# A minibinder against a bacterial EVE domain

The target was a bacterial EVE domain-containing protein.

Target sequence: MSAYWAFLADPASYGWDDLVRETRAVWDGVRNAAAQRNMQRCEKGDEVLIYHTAPDKAAIGIARVVRTAYPDPNNDKLVVVDIEPVRPLERPIPLAEMKADDVLKDMSFVRMPRVAVQPITAQQWKRILKLGG

Starting binder sequence: HNPFGIDEAVIERLAAAHGDEAVLTLLGRLARIAREHYPDDPGLYQYVRALYRTMKRRFRERRAAEEAQQQ

Here is the predicted structure of the unmutated complex.
């Protein structure tokens, strides 16, 4: 059974469109210790919600982990994972909508927005798919 | 390091002929190729990614300038 994750991305730097153009990305630059521990827990086939920070502030698309954690070639004290895009959501889910939703308001990334890689529960994932398609 | 002889000027000419999106897609695919097929040359991947970021920024700035002129 796969796990579910939120990956927070700055679209000006590297977001959903960039991931689609590259078809598979090394998800690097994650420095927060809690996010690093979460990356070390990712397994091949885990599903990923790509969330765009400002200015978009919305969940945009679904990706999948295709390579588990390995040392960042540019900083061997950190790990990276590889992900591939699966599909965009049928509609983006704004952060405001997630904060107002009885199920999604308790998601860890909604409560702790500075941690760029965070788990999503199966119940929360099902709700995301209902709202975004 | 630029083993393919591809730089900003070449990319600008390709964008003029084929559009910004097609060129960003091309550079994204080149980055994947560099990573997957040339892992022993990390400078190649880094070069293609740097070029991608530069061109993405320049195309965005150009669009913003054009929109401002229409104001």
């Amino acid at each position: 059974m796969s796990a579910y994750w939120a990956f927070l991305a700055d679209p000006a730097s590297y977001g959903w469109d960039d991931l689609v153009r590259e078809t598979r990305a090394v998800w690097d630059g994650v420095r927060n210790a809690a996010a690093q521990r979460n990356m070390q827990r990712c397994e091949k086939g885990d599903e990923v919600l790509i969330y765009h920070t400002a200015p978009d502030k919305a969940a945009i698309g679904i990706a999948r982990v295709v390579r588990t954690a390995y040392p960042d070639p540019n900083n061997d004290k950190l790990v990276v994972v590889d992900i591939e895009p699966v599909r965009p959501l049928e509609r983006p889910i704004p952060l405001a909508e997630m904060k107002a939703d009885d199920v999604l308001k308790d998601m860890s990334f909604v409560r702790m927005p500075r941690v760029a890689v965070q788990p999503i529960t199966a119940q929360q994932w099902k709700r995301i798919l209902k709202l975004g398609g | 390091h630029n083993p393919f002889g591809i730089d900003e000027a070449v990319i600008e000419r390709l964008a003029a002929a084929h559009g910004d999106e097609a060129v960003l897609t091309l550079l994204g695919r080149l980055a994947r190729i560099a990573r997957e097929h040339y892992p022993d040359d990390p400078g190649l991947y880094q070069y293609v990614r740097a070029l991608y970021r530069t061109m993405k920024r320049r195309f965005r700035e150009r669009r913003a300038a054009e929109e401002a002129q229409q104001q």

All structures and outcomes here were predicted computationally, and none was tested in the laboratory.

## Helix 2 and the N-terminus

Relative to the starting design, L24Q, R29H, R35D and R49S were predicted to weaken the association greatly. No reliable pose remained. In the binder's helix 2, L24 and R29 had contacted target R21, and R35 had formed a salt bridge with target E22; in helix 3, R49 had paired with target D28. Aspartate at 35 could turn attraction into repulsion, but no single substitution could be blamed.

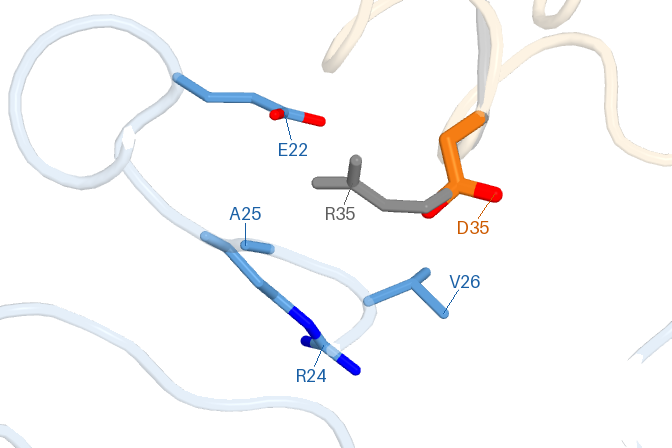
R35D overlaid on the earlier pose near target E22, R24, A25 and V26, with the old side chain gray, the new one orange and the target blue. Dashes in these pictures mark polar contacts in a single prediction; the description keeps to bonds found in a majority of the models.

The computed verdict on R29Y was detrimental. Binder R29 had hydrogen-bonded to the backbone of target R21 and rested against target T23, whereas tyrosine only grazed R21. Binder Y45 and R49 gained contacts, including some with target E22, but these apparently did not replace what the long, flexible arginine had supplied.

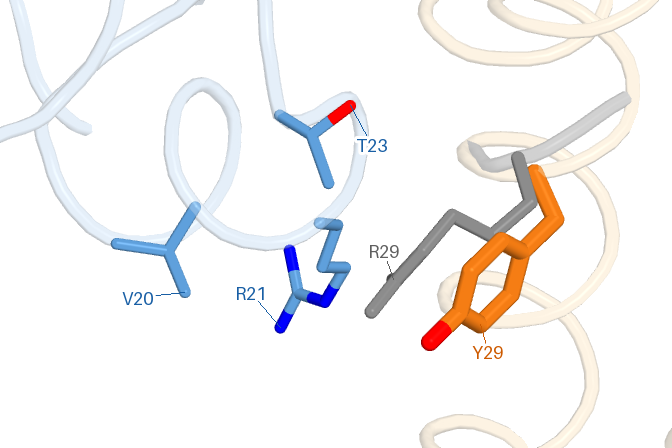
R29Y beside target V20, R21 and T23.

The H1Q form of the binder was predicted to grip the target about as tightly as before. Neither residue made a lasting target contact from this terminal loop, and the starting design remained the running best.

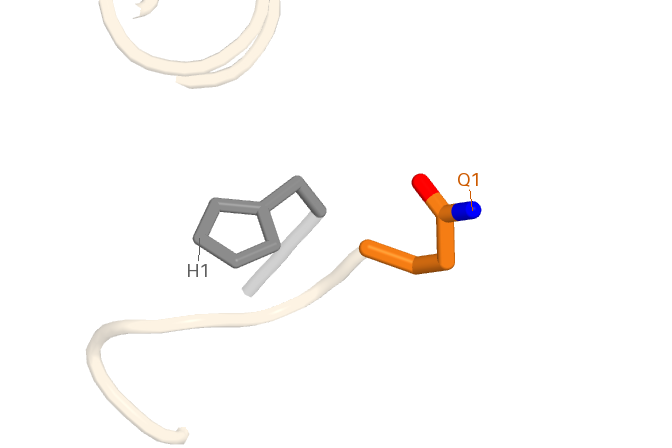
H1Q, with no target residue near enough to show.

## The contacts around target D18, R21 and E22

The reading on L24W, R29Q, Y45F and R49D was a probable large loss in predicted affinity. The binder could not be placed with confidence. Besides altering both helix 2 contacts with target R21 seen at positions 24 and 29, this variant removed the Y45 hydroxyl that had bonded to target E22. It also put an acid where R49 had paired with target D28.

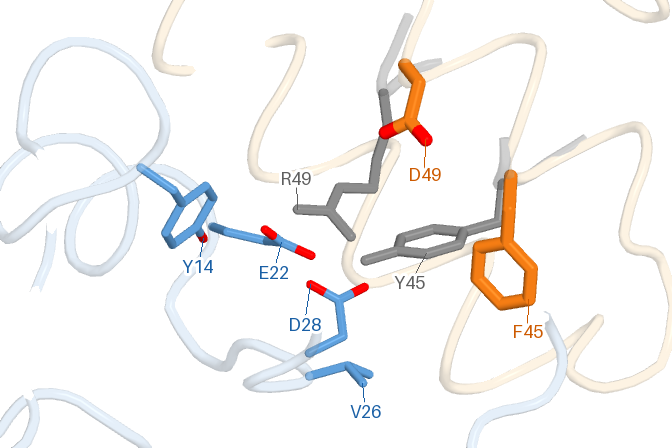
R49D and Y45F overlaid on the earlier pose near target Y14, E22, V26 and D28.

Relative to the running best, K56L sharply weakened the predicted association. From helix 3, lysine had lain against target D18, formed a salt bridge with it, and donated hydrogen bonds to the backbone of target P11 and A12. Leucine can offer only packing, and no dependable pose survived. This lone substitution suggested that the site needed a positively charged hydrogen-bond donor.

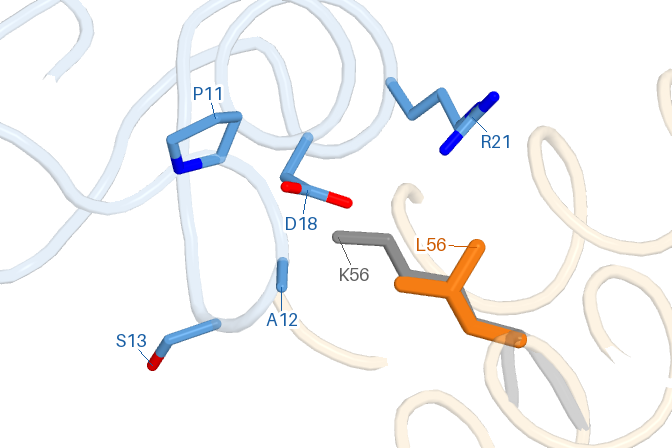
K56L overlaid on the earlier pose near target P11, A12, S13, D18 and R21.

For L24W alone, the computed verdict was strongly detrimental. Binder L24 had nestled against target R21, whose side chain has a nonpolar stem. With tryptophan the placement became uncertain, perhaps because the large ring did not fit a space suited to leucine.

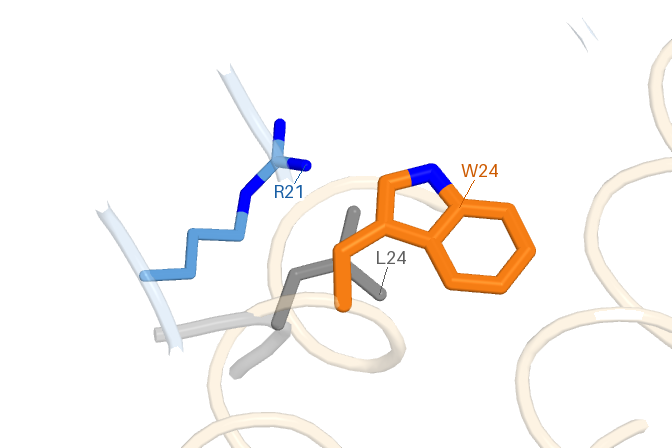
L24W beside target R21.

The form carrying L24E, T25E, R32N and R35D was expected to grip far less tightly. No trustworthy pose emerged. Acids at binder positions 24 and 25 might seem good partners for target R21, but the variant gave up the leucine packing, the long reach of R32 to target T23 and R24, and the R35 salt bridge to target E22. Adding complementary charge was evidently not enough.

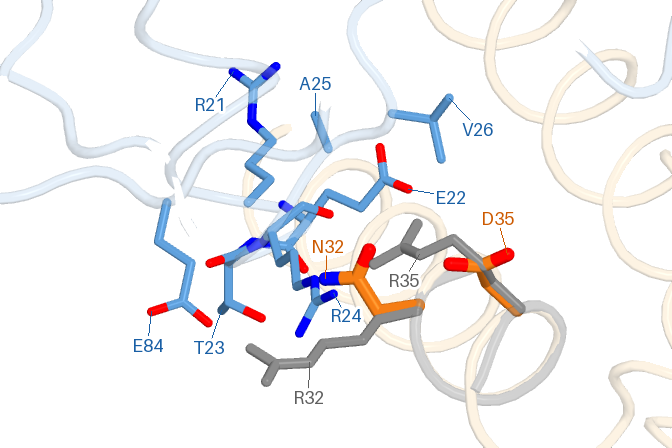
R35D and R32N overlaid on the earlier pose near target R21 through V26 and E84.

G28D, Y45F, R49G and Y52R together pointed to a large drop in predicted affinity. The pose was again unresolved. Binder Y52 had both packed against and hydrogen-bonded to target D18 and R21, and arginine there could repel R21. Aspartate added charge where glycine had skimmed target R21 and E22, while the Y45 hydroxyl and R49 charge disappeared. Any of these could have contributed.

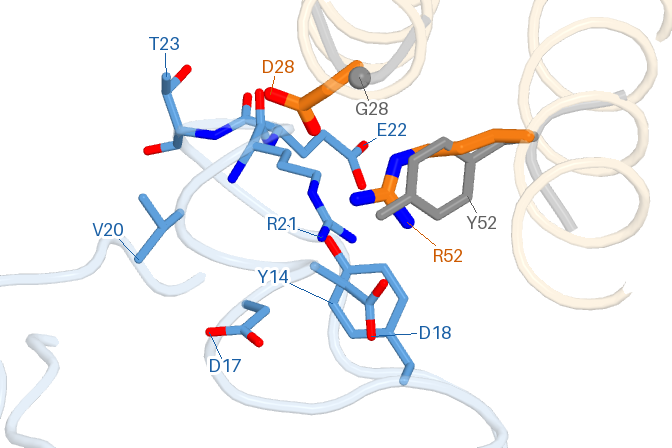
Y52R and G28D overlaid on the earlier pose near target D18, R21, E22 and their neighbors.

## Along helix 3

Relative to the running best, E66R strengthened the predicted association. Neither glutamate nor arginine held a steady target contact from this position late in helix 3, so direct contacts did not explain the gain. E66R was carried forward into the new running best. In its model, binder R35 lay against target V26, hydrogen-bonded to Y70 and paired with D82, while sitting near the like charges of target R24 and R67.

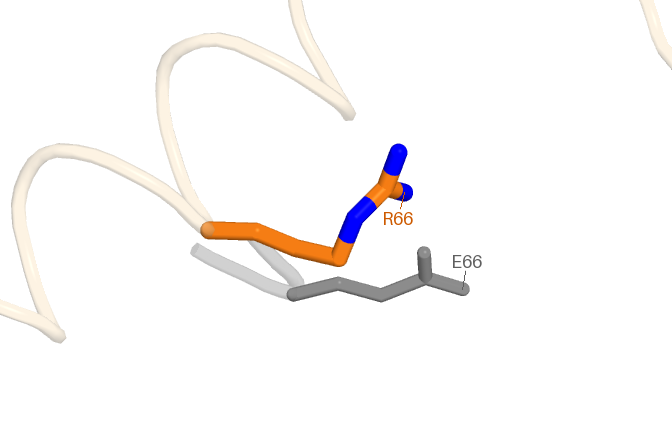
E66R, with no target residue near enough to show.

The computed verdict on G28K, Y45K, R53H and R60A was strongly detrimental. The variant had no convincing pose. Binder R53 had made no steady contact, and R60 had touched target A12 in the starting design. The two lysines were plausible culprits, one adding bulk and charge close to target R21 and the other replacing an interface tyrosine, but their effects were not separated.

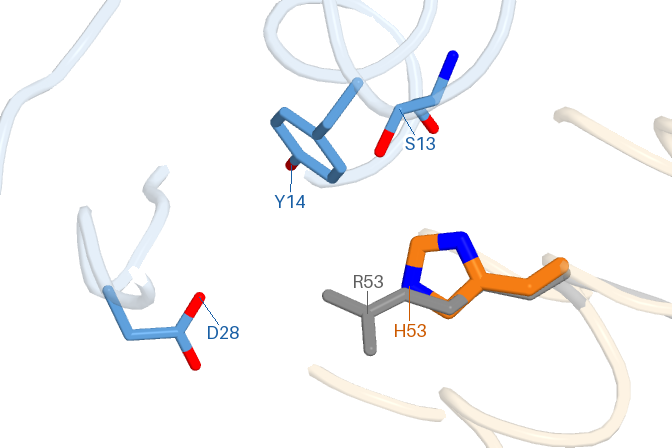
R53H overlaid on the earlier pose near target S13, Y14 and D28.

## Target residues 21 to 26 and the loop at P11

The form with G28I, A31V, R35H and K56R was predicted to grip much less tightly. Binder I28 packed against target D18, R21 and E22, but V31 scarcely reached E22, and H35 kept only the packing on target V26. R56 retained the salt bridge to target D18 while losing the backbone bond to P11. The pose shifted, and binder R29 lost its hold on target R21 and T23. Extra bulk at 28 may have displaced the helix.

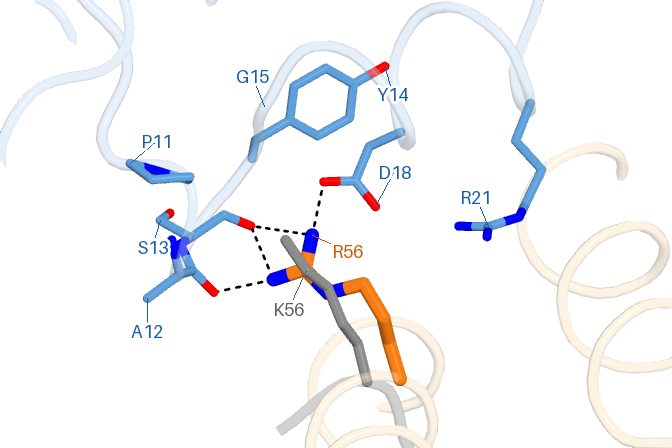
K56R beside target P11 through G15, D18 and R21.

The reading on R29M, A31G, R32H and R35M was a probable steep fall in predicted affinity. Methionine at 29 could not make the side-chain hydrogen bond to target R21, and glycine at 31 lost most of the packing against target E22. H32 still bonded to target T23, while M35 traded polar contacts for packing on target R24 and A25. New contacts from binder E36 to target R24 and from Y45 to target V26 did not compensate.

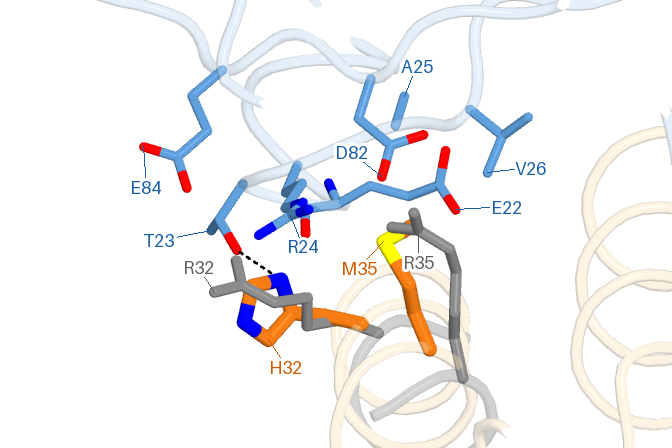
R35M and R32H beside target E22 through V26, D82 and E84.

Relative to the running best, I11L, T25D, G28A and K56R weakened the modelled association. Position 11, in binder helix 1, stayed clear of the target. D25 gained a salt bridge with target R21, A28 packed against that same arginine, and R56 kept the pairing with target D18 but lost the backbone bond to S13. The pose moved, however, and binder R29 again lost its contacts. Both variants that combined a larger residue at 28 with K56R shifted, leaving the cause ambiguous.

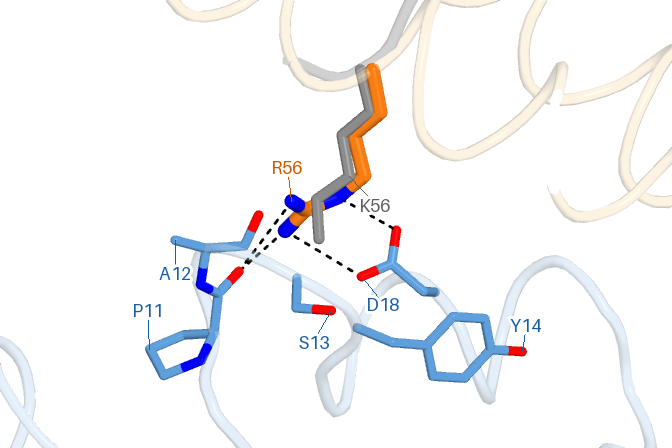
K56R beside target P11, A12, S13, Y14 and D18.

## The helix 2 backbone

R29P received a strongly detrimental computed verdict. No credible pose was found. Proline removed the side chain that had reached target R21 and T23. It also lacks the backbone NH needed for helical hydrogen bonding, so it may have distorted helix 2.

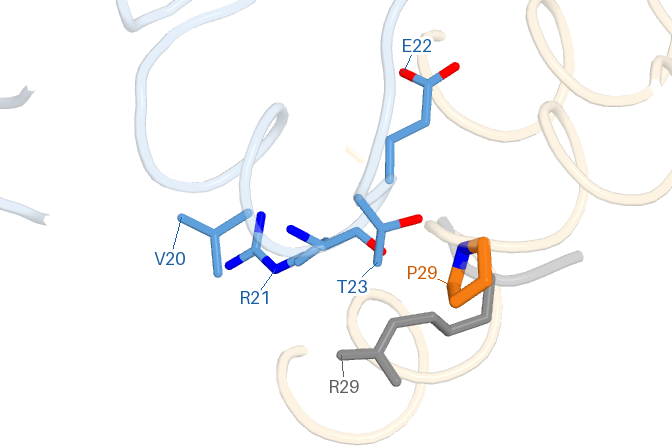
R29P beside target V20, R21, E22 and T23.

The L24P form was expected to grip far less tightly. Its position on the target was uncertain. Proline probably lost leucine's packing against target R21 and strained the helix. Since tryptophan had also fared badly here, hydrophobicity alone seemed insufficient, and shape appeared to matter.

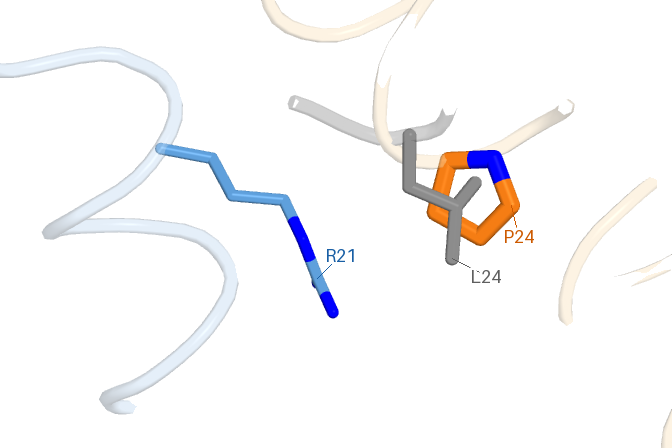
L24P beside target R21.

## The polar contacts and the strand at target V26

R32S, Q46E, R53Y and K56S together suggested a major loss in predicted affinity. The complex had no well-defined pose. Serine was probably too short to replace binder R32 at target T23 or K56 at target D18. Q46 had only brushed target N74, and R53 had lacked a steady partner. The result agreed with K56L, although it did not isolate that position.

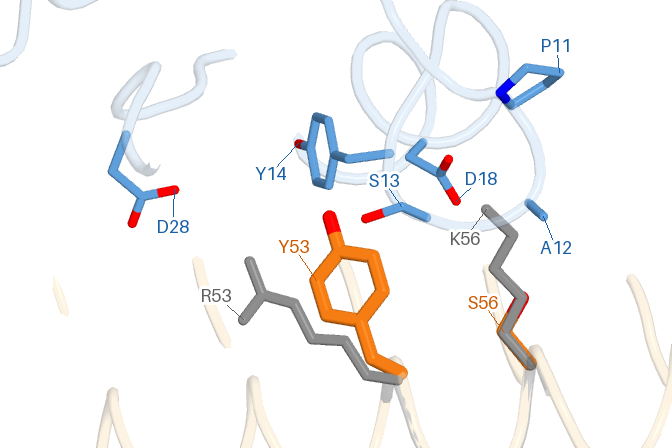
K56S and R53Y overlaid on the earlier pose near target P11 through Y14, D18 and D28.

Relative to the running best, L24F, G28P, R35K and E36Q greatly weakened the predicted association. No pose could be trusted. Lysine preserved the charge at binder position 35, and E36 had hardly met target R24. The likelier problems were an aromatic ring at 24 and a mid-helix proline at 28, both beside target R21.

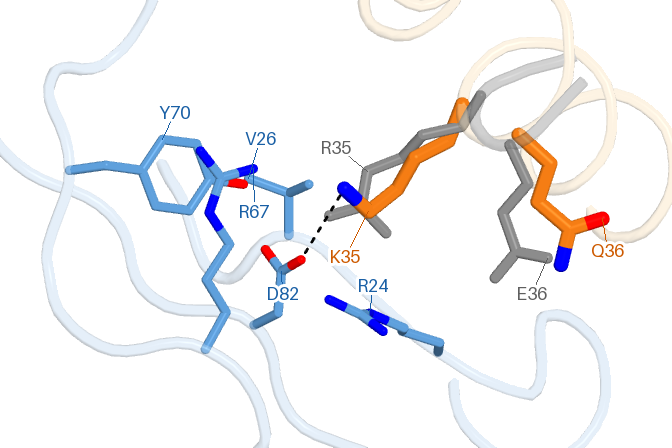
R35K and E36Q near target R24, V26, R67, Y70 and D82.

The computed verdict on A17E, T25I, R35L and E36D was beneficial. Binder I25 packed against target R21, which threonine had only grazed. L35 gave up the polar contacts with target Y70 and D82, but packed against target R24 and V26 and removed a positive charge near R24 and R67. E17 and D36 made no steady target contact.

Elsewhere, binder Y45 gained packing and a backbone hydrogen bond with target V26, and R49 gained a salt bridge with target E22, while R32 lost its packing there. Better nonpolar fit and less repulsion plausibly helped, though no substitution was isolated. All four were carried forward.

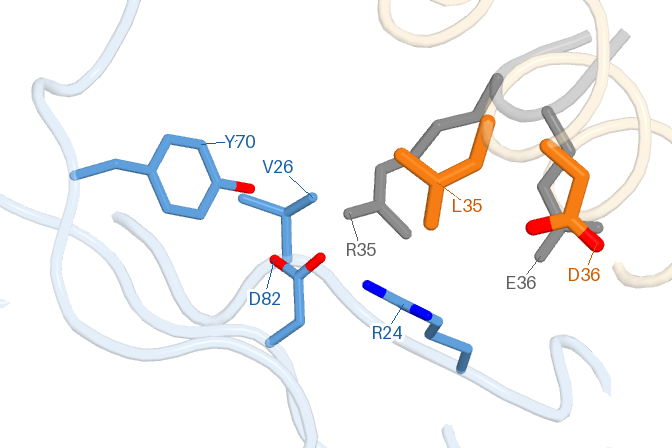
R35L and E36D near target R24, V26, Y70 and D82.

## What the target wanted from a binder

The best design combined A17E, T25I, R35L, E36D and E66R. It was predicted to bind far better than the starting design, with a confidently modelled interface.

Final binder sequence: HNPFGIDEAVIERLAAEHGDEAVLILLGRLARIALDHYPDDPGLYQYVRALYRTMKRRFRERRAAREAQQQ

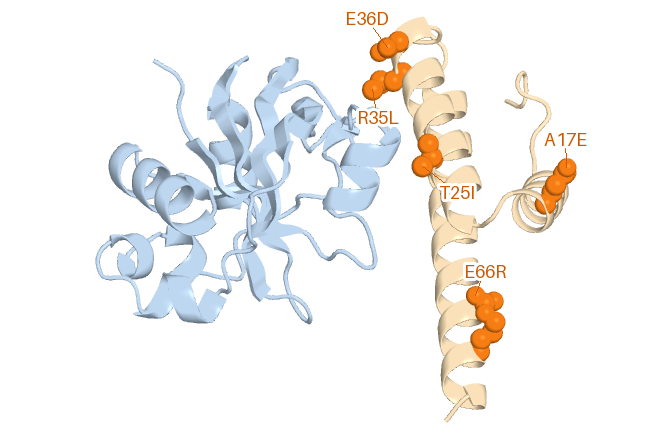
The final complex, with the target pale blue, the binder pale orange and the side chains that differ from the start as orange spheres.

The predictions favored surrounding target R21 with an acid at binder position 21, aliphatic side chains at 24 and 25, an arginine at 29 that bonded to its backbone, and a tyrosine at 52 that also engaged target D18. Binder K56 supplied a positive charge for D18 and hydrogen bonds for the nearby target loop. Single substitutions gave the firmest support to L24, R29 and K56.

Less directly, the models favored small residues at binder positions 28 and 31, R32 for target T23 and E84, Y45 for target V26, and R49 for target E22 and D28. Leucine at 35 suited target R24 and V26 in the final combination, although methionine there had not rescued another variant. Arginine at 66 helped for reasons the contacts left open.

The predictions argued against proline in helix 2, aromatic rings at 24 or 29, and loss of the charge at 56. They also cautioned against enlarging G28 or stripping the charge from R49, though these were only tried in combination. Above all, they favored new contacts that left the existing ones around target R21 and D18 in place.